Side-chain changes in a minibinder designed against RecX

The target is the regulatory protein RecX from a Betaproteobacteria bacterium, and the binder is a 67-residue minibinder.

Target sequence: MRVQQARRKLSQSKTDSLSSAALRARVLSALARREHSRHELEQKFLPLAESAQSLSEILDLLQQQGLLSDARFAQSVARVRGARFGVRRIAFELQQKGVTEHHAAAVIDQLTQTESDRLREVWQKKFGLAPDSFQEAARQQRFLQQRGFSASLIRDFFRQLSRS

Starting binder sequence: SDEEKDRAIDRLMRQLGLSPRGRRRVRRHLRRLRRAARRDGASPEEVSRRTLLLLVAAVAEMRAERR

Here is the predicted structure of the unmutated complex.
């Protein structure tokens, strides 16, 4: 009963929905500030829309015009995140933002090809010194794993460090 | 140069009928866009596309207010 009343109050707030023109202006403003996935825009603007269909029609047109692109969004995420994170974490963010595997495939492939070099750069910036104990090696490896770098690349990286 | 582009953008904003307040808002967002683009390594094509999108968004906002 209480949950149903809360939902009805949220539905009542839809009577203050944005017109289609105002909603389009808001969506365009968001895209001007950064790339977005379609899913991001749906979550952000559905509460302000007169209907899900009116928002969908706006987003369809913006996709047709090339102003909204999940593929470009994926490229932007990779560019911004790639200096700090491995492929697993970036792929997870793209999935959470509703980017299909089809639209993310080229970006994921490129990130995978560069992951070893990016791991070295992250390690150099954060630590810069080979571990001098088992405990420090475990600490460094956990950090890189939490950043989403692959376990095999982490293992190979530290094997190479111990040989030098 | 950025100064030459800013002058051209200002002329275009006046031709499109943006108010002085609307033009100041666009200039503010453009400065933020350029700063973020330098930080993030965005391509010139990306910066140009988003600059155009700032103008399109400003016109859309103006038209939505006038109805």
């Amino acid at each position: 009963m209480r949950v149903q009343q809360a939902r009805r109050k949220l539905s009542q707030s839809k009577t203050d929905s944005l017109s289609s023109a105002a909603l389009r202006a808001r969506v365009l403003s968001a895209l001007a500030r950064r790339e977005h996935s379609r899913h991001e825009l749906e979550q952000k603007f559905l509460p302000l829309a007169e209907s899900a269909q009116s928002l969908s029609e706006i987003l369809d047109l913006l996709q047709q015009q090339g102003l909204l692109s999940d593929a470009r969004f994926a490229q932007s995420v990779a560019r911004v995140r790639g200096a700090r994170f491995g492929v697993r974490r970036i792929a997870f963010e793209l999935q959470q933002k509703g980017v299909t595997e089809h639209h993310a495939a080229a970006v994921i492939d490129q990130l995978t090809q560069t992951e070893s070099d990016r791991l070295r750069e992250v390690w150099q910036k954060k630590f810069g010194l080979a571990p001098d104990s088992f405990q420090e090696a475990a600490r460094q490896q956990r950090f890189l794993q939490q950043r989403g770098f692959s376990a095999s690349l982490i293992r190979d990286f530290f094997r190479q460090l111990s040989r030098s | 140069s950025d100064e030459e582009k800013d002058r051209a953008i200002d002329r275009l904003m006046r031709q499109l009928g943006l108010s002085p307040r609307g033009r100041r808002r666009v200039r503010r967002h453009l400065r933020r866009l350029r700063r973020a683009a330098r930080r993030d390594g965005a391509s010139p094509e990306e910066v140009s596309r988003r600059t155009l999108l700032l103008l399109v968004a400003a016109v859309a906002e103006m038209r939505a207010e006038r109805r």

All structures and binding outcomes described here are computed by a structure prediction model, and none has been measured experimentally.

Step 1 makes the changes G41E and A60M in the binder. G41, in a loop, grazes target R79, and A60, on helix 3, rests against target A25. By the model, the variant is far less likely to bind than the starting design. It cannot be placed on the target with confidence. Methionine may be too long for the space beside target A25, or the loop may need the flexibility of glycine.

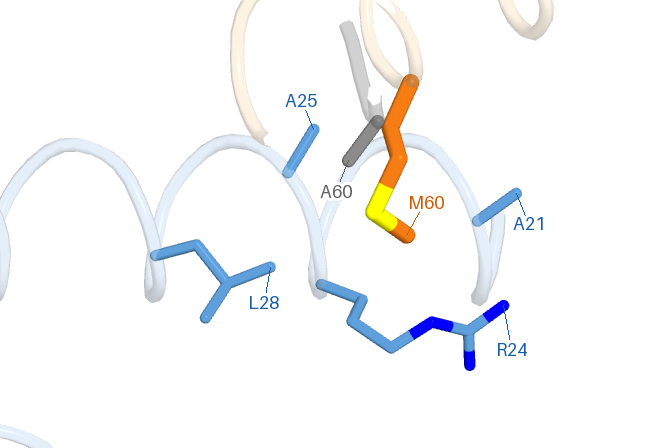
A60M near target A21, R24, A25 and L28, with the old side chain in gray, the new one in orange and target residues in blue. These views use one predicted model apiece and draw its polar contacts as dashes; the text goes by what most predictions agree on, which may be fewer bonds.

Step 2 combines G41K with A64F, replacing the loop glycine near target R79 and an alanine that lies against target A21 and A22. The predicted effect is strongly negative, and no reliable complex emerges. Opposite charges at binder position 41 have now fared alike, which could implicate the loss of glycine, although each came with a bulky replacement for an interface alanine.

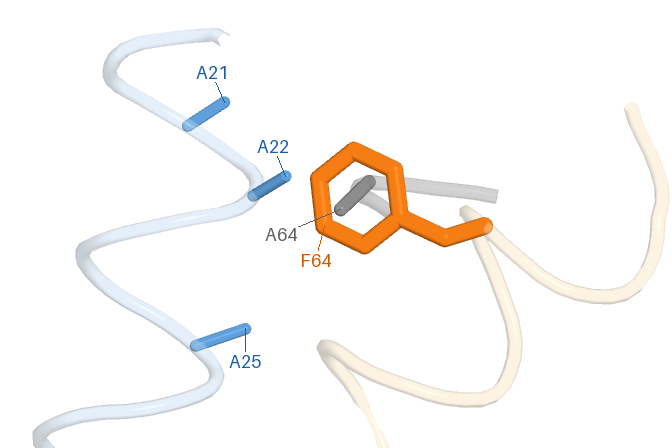
A64F beside target A21, A22 and A25.

Step 3 introduces L53I and A64R. Binder L53 sits among target L31, A32 and L67, while A64 meets target A21 and A22. The modelled interaction gets weaker. I53 adds target L28 to its partners, but R64 retains only A22. Binder A60 also leaves target A25, and binder R50 loses its hydrogen bond to the backbone of target A32. A long, charged side chain may suit the small nonpolar patch by position 64 poorly.

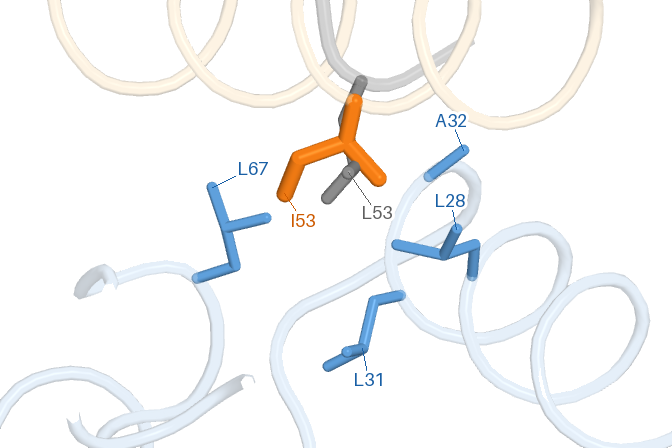
L53I among target L28, L31, A32 and L67.

In step 4 the changes are D6E on helix 1 and V26A on helix 2, where neither residue has a steady contact with the target. The calculation disfavors the pair. The new residues also stay clear of the interface, yet binder L54 loses contact with target A32. The contacts do not explain this, though a smaller residue at 26 might alter how the binder's helices fit together.

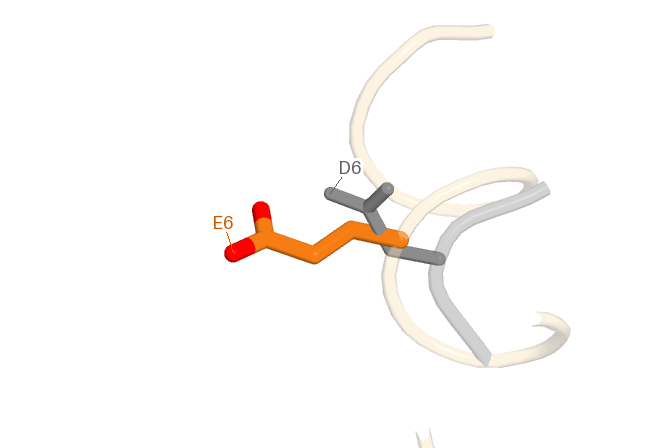
D6E, with no target residue close enough to be drawn.

Step 5 pairs D40R with E46P. Binder D40 brushes target R79 and V80, and E46 lies near the like charge of target E35. This variant is much less likely to bind, by the model, and its position on the target is uncertain. Arginine would bring positive charge toward target R79, and proline could disturb helix 3, so either may be responsible.

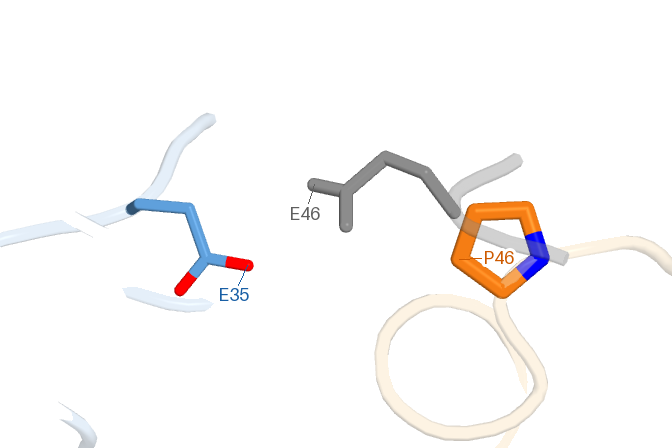
E46P near target E35.

Step 6 makes R50K and L53V. Binder R50 hydrogen-bonds to the backbone of target A32 and R33 and leans on R34, while L53 contacts target L31, A32 and L67. The predicted effect is negative. K50 loses the hydrogen bonds and sits near the like charge of target R79, and V53 no longer reaches L67. Both changes keep the general chemistry, but lysine lacks arginine's broad hydrogen-bonding head and valine is shorter than leucine, which may account for the result.

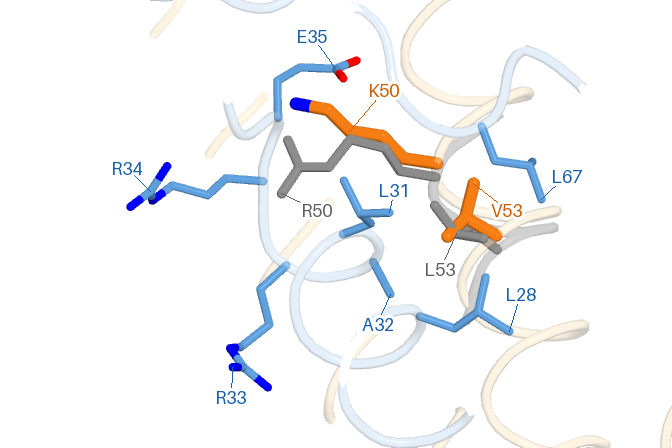
L53V and R50K with target L28, L31, A32, R33, R34, E35 and L67.

Step 7 applies R49D and R50W. Binder R49 forms a salt bridge with target E35 and lies along target R72 despite their shared charge, and R50 engages target A32, R33 and R34. The modelled interaction gets far weaker, leaving no dependable placement. Aspartate would face target E35 with the same charge, and tryptophan probably cannot reproduce the backbone hydrogen bonds of arginine.

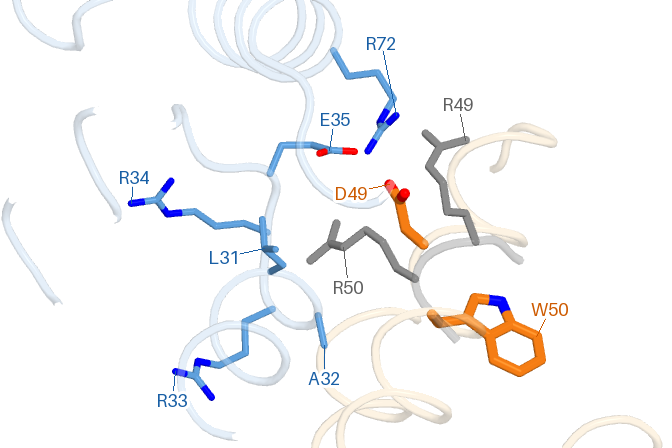
R50W and R49D, laid onto the earlier design's pose, near target L31, A32, R33, R34, E35 and R72.

Step 8 brings in R49A and L53R, at the binder's partner for target E35 and at the leucine nestled among target L31, A32 and L67. The pair is heavily disfavored by the calculation, and the model settles on no trustworthy arrangement. Alanine cannot make the salt bridge, and arginine would push a charge into a hydrophobic patch, likely a costly combination.

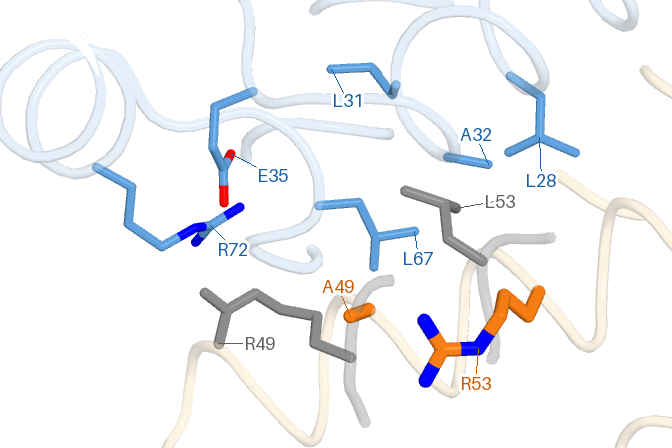
L53R and R49A with target L28, L31, A32, E35, L67 and R72.

Step 9 consists of L52A and V56L. Binder L52 has no lasting target contact, and V56 touches target L28. By the model, the variant is more likely to bind, and it replaces the starting sequence as the working design. A52 stays off the interface and L56 still meets target L28, while binder R50 loses contact with target R34. The longer leucine may fit better against L28, but the contacts show no clear gain and neither change is tested alone.

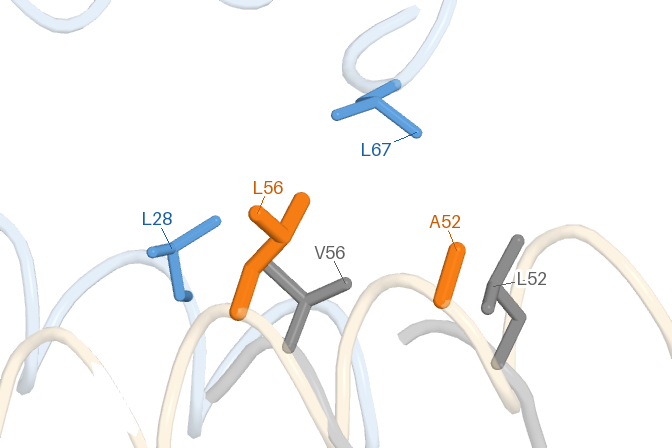
V56L and L52A with target L28 and L67.

Step 10 makes R49Q and E61Q. In the working design, binder R49 lies against target L67 and R72, and E61 only skims target A25. The modelled interaction weakens. Q49 makes just glancing contact with target G66 and R72, and Q61 still skims A25. The backbone of binder D40 gains a hydrogen bond to target R79, and binder R50 gains one to the backbone of target L31 and a salt bridge with E35. These apparently do not make up for the looser fit at 49 or the lost charges.

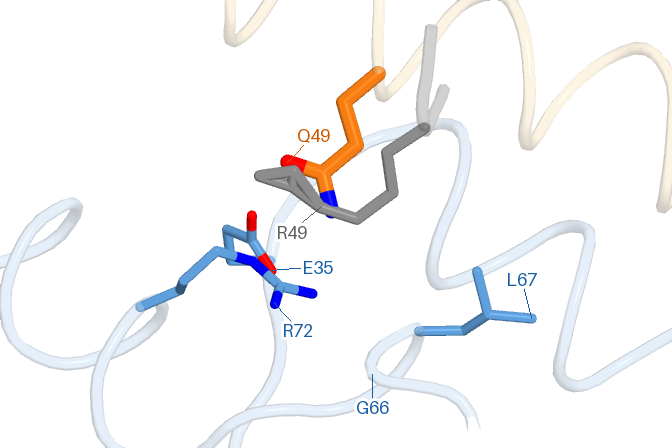
R49Q near target E35, G66, L67 and R72.

Step 11 combines L53I with A64V. Binder L53 contacts target L31, A32 and L67, and A64 contacts target A21 and A22. The predicted effect is positive, and both changes enter the working design. I53 again extends to target L28, which binder L56 now leaves, and V64 holds both target alanines. Binder D40 gains a hydrogen bond from its backbone to target R79 and settles against V80. The contrast with step 3 suggests that a compact nonpolar residue suits position 64 better than arginine, although the background also differs at 52 and 56.

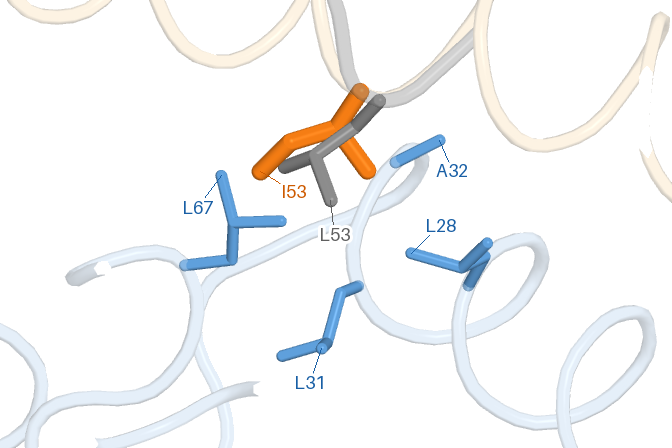
L53I in contact with target L28, L31, A32 and L67.

Step 12 introduces D40S and R49W. Binder D40 engages target R79 and V80, and R49 here bridges to target E35 and lies along R72. The variant is disfavored by the calculation. S40 has no steady contact, and W49 rests on target L67 and R72 without the salt bridge. Binder R50 gains hydrogen bonds to the backbone of target L31 and R34, and binder L56 reaches target L67, but the losses at 40 and 49 seem to outweigh these additions.

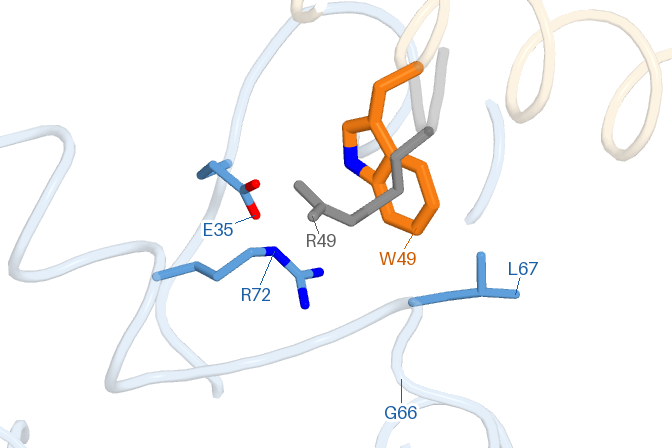
R49W near target E35, G66, L67 and R72.

Step 13 makes H29R and A36R on helix 2, where neither original residue touches the target consistently. The modelled interaction gets stronger, and the pair is carried forward. Binder R36 hydrogen-bonds to the backbone of target R33, and binder R29 lightly touches target S29. Arginine is long enough to span the gap from helix 2, and the new hydrogen bond is a plausible source of the gain, though its share cannot be separated from that of R29.

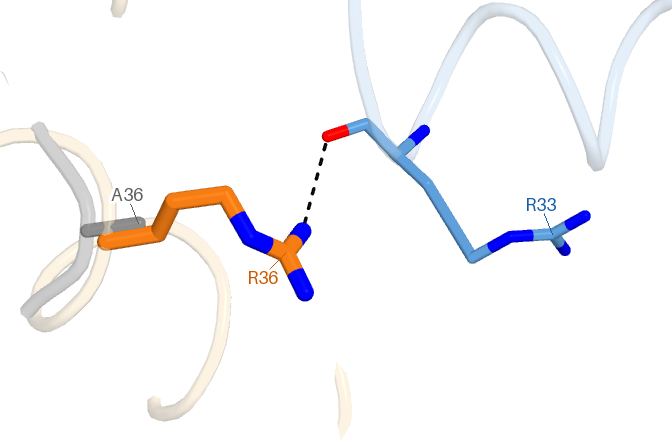
A36R beside target R33.

In step 14 the changes are R50N and R63E. Binder R50 lies across target A32, R33 and R34, whereas R63 has no regular partner on the target. By the model, binding becomes less likely. N50 only grazes target L31 and A32, and E63 stays off the interface, while binder E61 gains a hydrogen bond to target S29. Asparagine is probably too short to cover the stretch that arginine does.

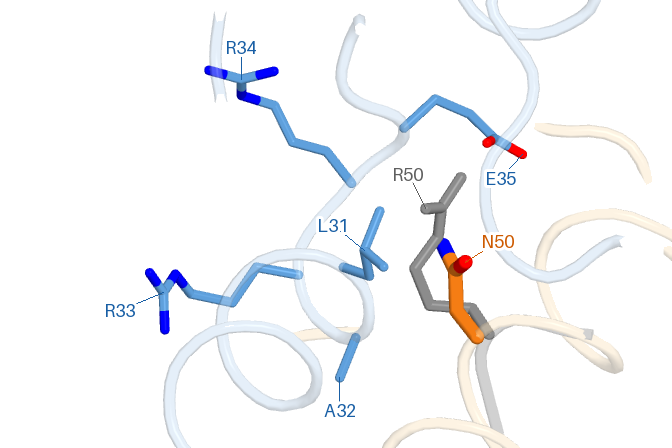
R50N near target L31, A32, R33, R34 and E35.

Step 15 pairs E4A with D40E. Binder E4 makes no steady target contact, and D40 bonds through its backbone to target R79 and rests on V80. The predicted effect is about neutral, and the working design is kept as it is. E40 preserves both contacts, as is reasonable for a similar side chain and a bond made by the backbone. A4 remains off the interface, and binder R36 comes near the like charge of target R34.

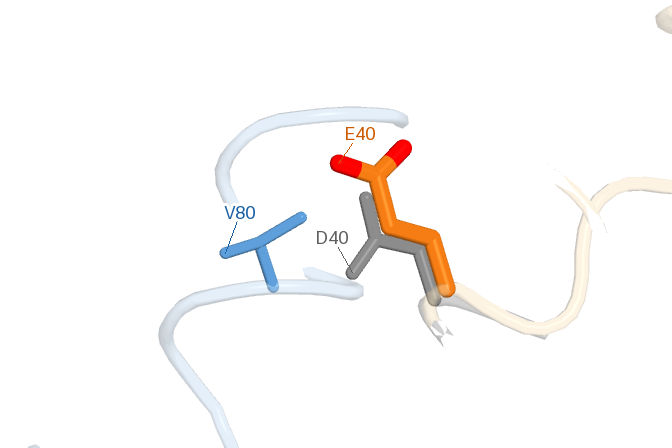
D40E beside target V80.

Step 16 applies A52K and L54I. Binder A52 does not contact the target steadily, and L54 touches target A32. The calculation disfavors this variant. K52 finds no partner and I54 keeps A32, but the binder loses the contact of D40 with target V80, that of A57 with target S29, and the R49 salt bridge to target E35. Binder R50 now hydrogen-bonds to the backbone of target A32, and binder R29 bonds to target S29 while nearing the like charge of target R33. Such scattered differences suggest a small shift in how the binder sits.

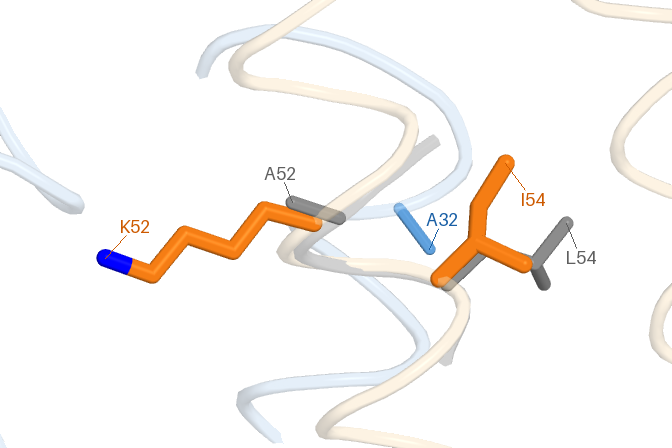
L54I and A52K with target A32.

Step 17 makes K5I and R25A, at binder positions with no sustained target contact. The modelled interaction is essentially unchanged, and neither change is retained. The new residues make no steady contact either, consistent with these positions contributing little to the interface.

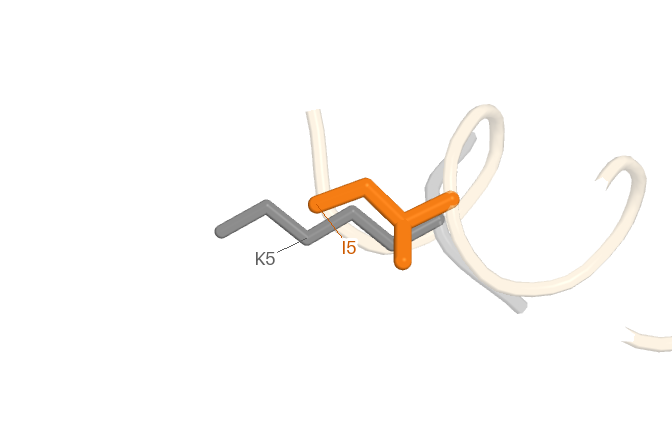
K5I, with no target residue near enough to be shown.

Step 18 combines D40E and L54I, where binder D40 engages target R79 and V80 and L54 meets target A32. The predicted effect is negative. E40 now only brushes its partners, while I54 keeps A32. Binder R50 gains a hydrogen bond to the backbone of target A32, but binder I53 loses target L28 and A57 loses target S29. Since D40E is tolerated in step 15 and L54I also appears in step 16, isoleucine at 54 is the likelier cause, perhaps because its branch near the backbone alters the seating of helix 3.

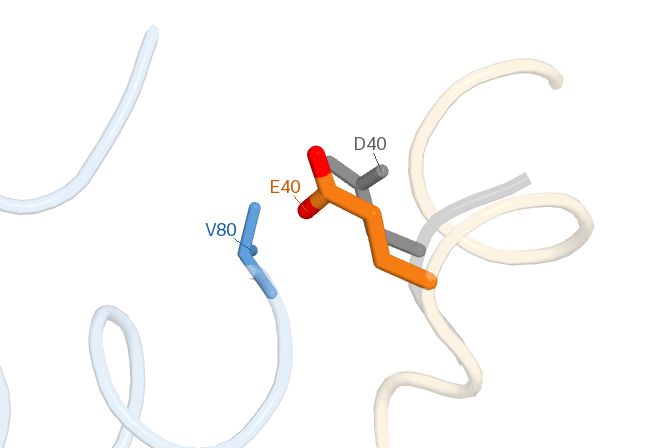
D40E next to target V80.

The best design overall is the working design from step 13, which carries H29R, A36R, L52A, L53I, V56L and A64V. By the model it is far more likely to bind than the starting design, and its interface is predicted with confidence.

Final binder sequence: SDEEKDRAIDRLMRQLGLSPRGRRRVRRRLRRLRRRARRDGASPEEVSRRTAILLLAAVAEMRVERR

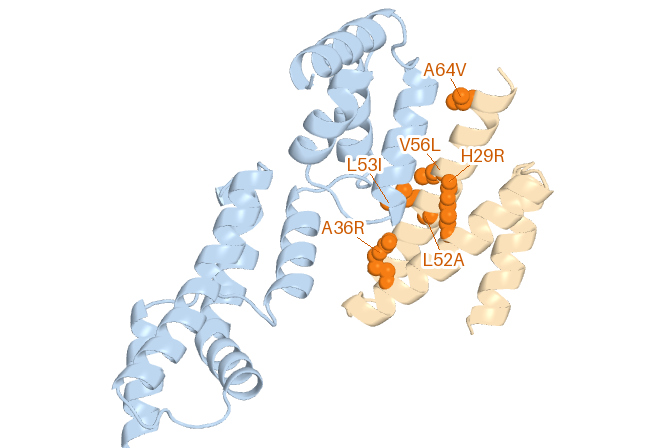
The whole final complex, with the target in pale blue, the binder in pale orange and side chains that differ from the start as orange spheres.

Against this target, the predictions favor a nonpolar face on binder helix 3 laid along the target helix from A21 to A32. Binder I53 sits among target L28, L31, A32 and L67, with L54 on target A32. Small residues follow: binder A57 against target L28 and S29, A60 against target A25, and V64 against target A21 and A22. Leucine at 56 with alanine at 52 is also favored, though neither has a steady contact in the final complex.

At the polar end of the site, the predictions favor long arginines. Binder R49 pairs with target E35, R50 lies across target A32 to R34, and R36, introduced together with R29, reaches the backbone of target R33. Acidic residues suit the region around target R79, where binder E46 forms a salt bridge and binder D40 makes a backbone hydrogen bond while resting on target V80.

The calculation disfavors variants that replace binder R49, R50 or G41, put large side chains at 60 or 64, or place valine or arginine at 53, isoleucine at 54, proline at 46, or serine or arginine at 40. Because every step makes two changes, these preferences are inferences, best supported where a position shows the same trend with different partners.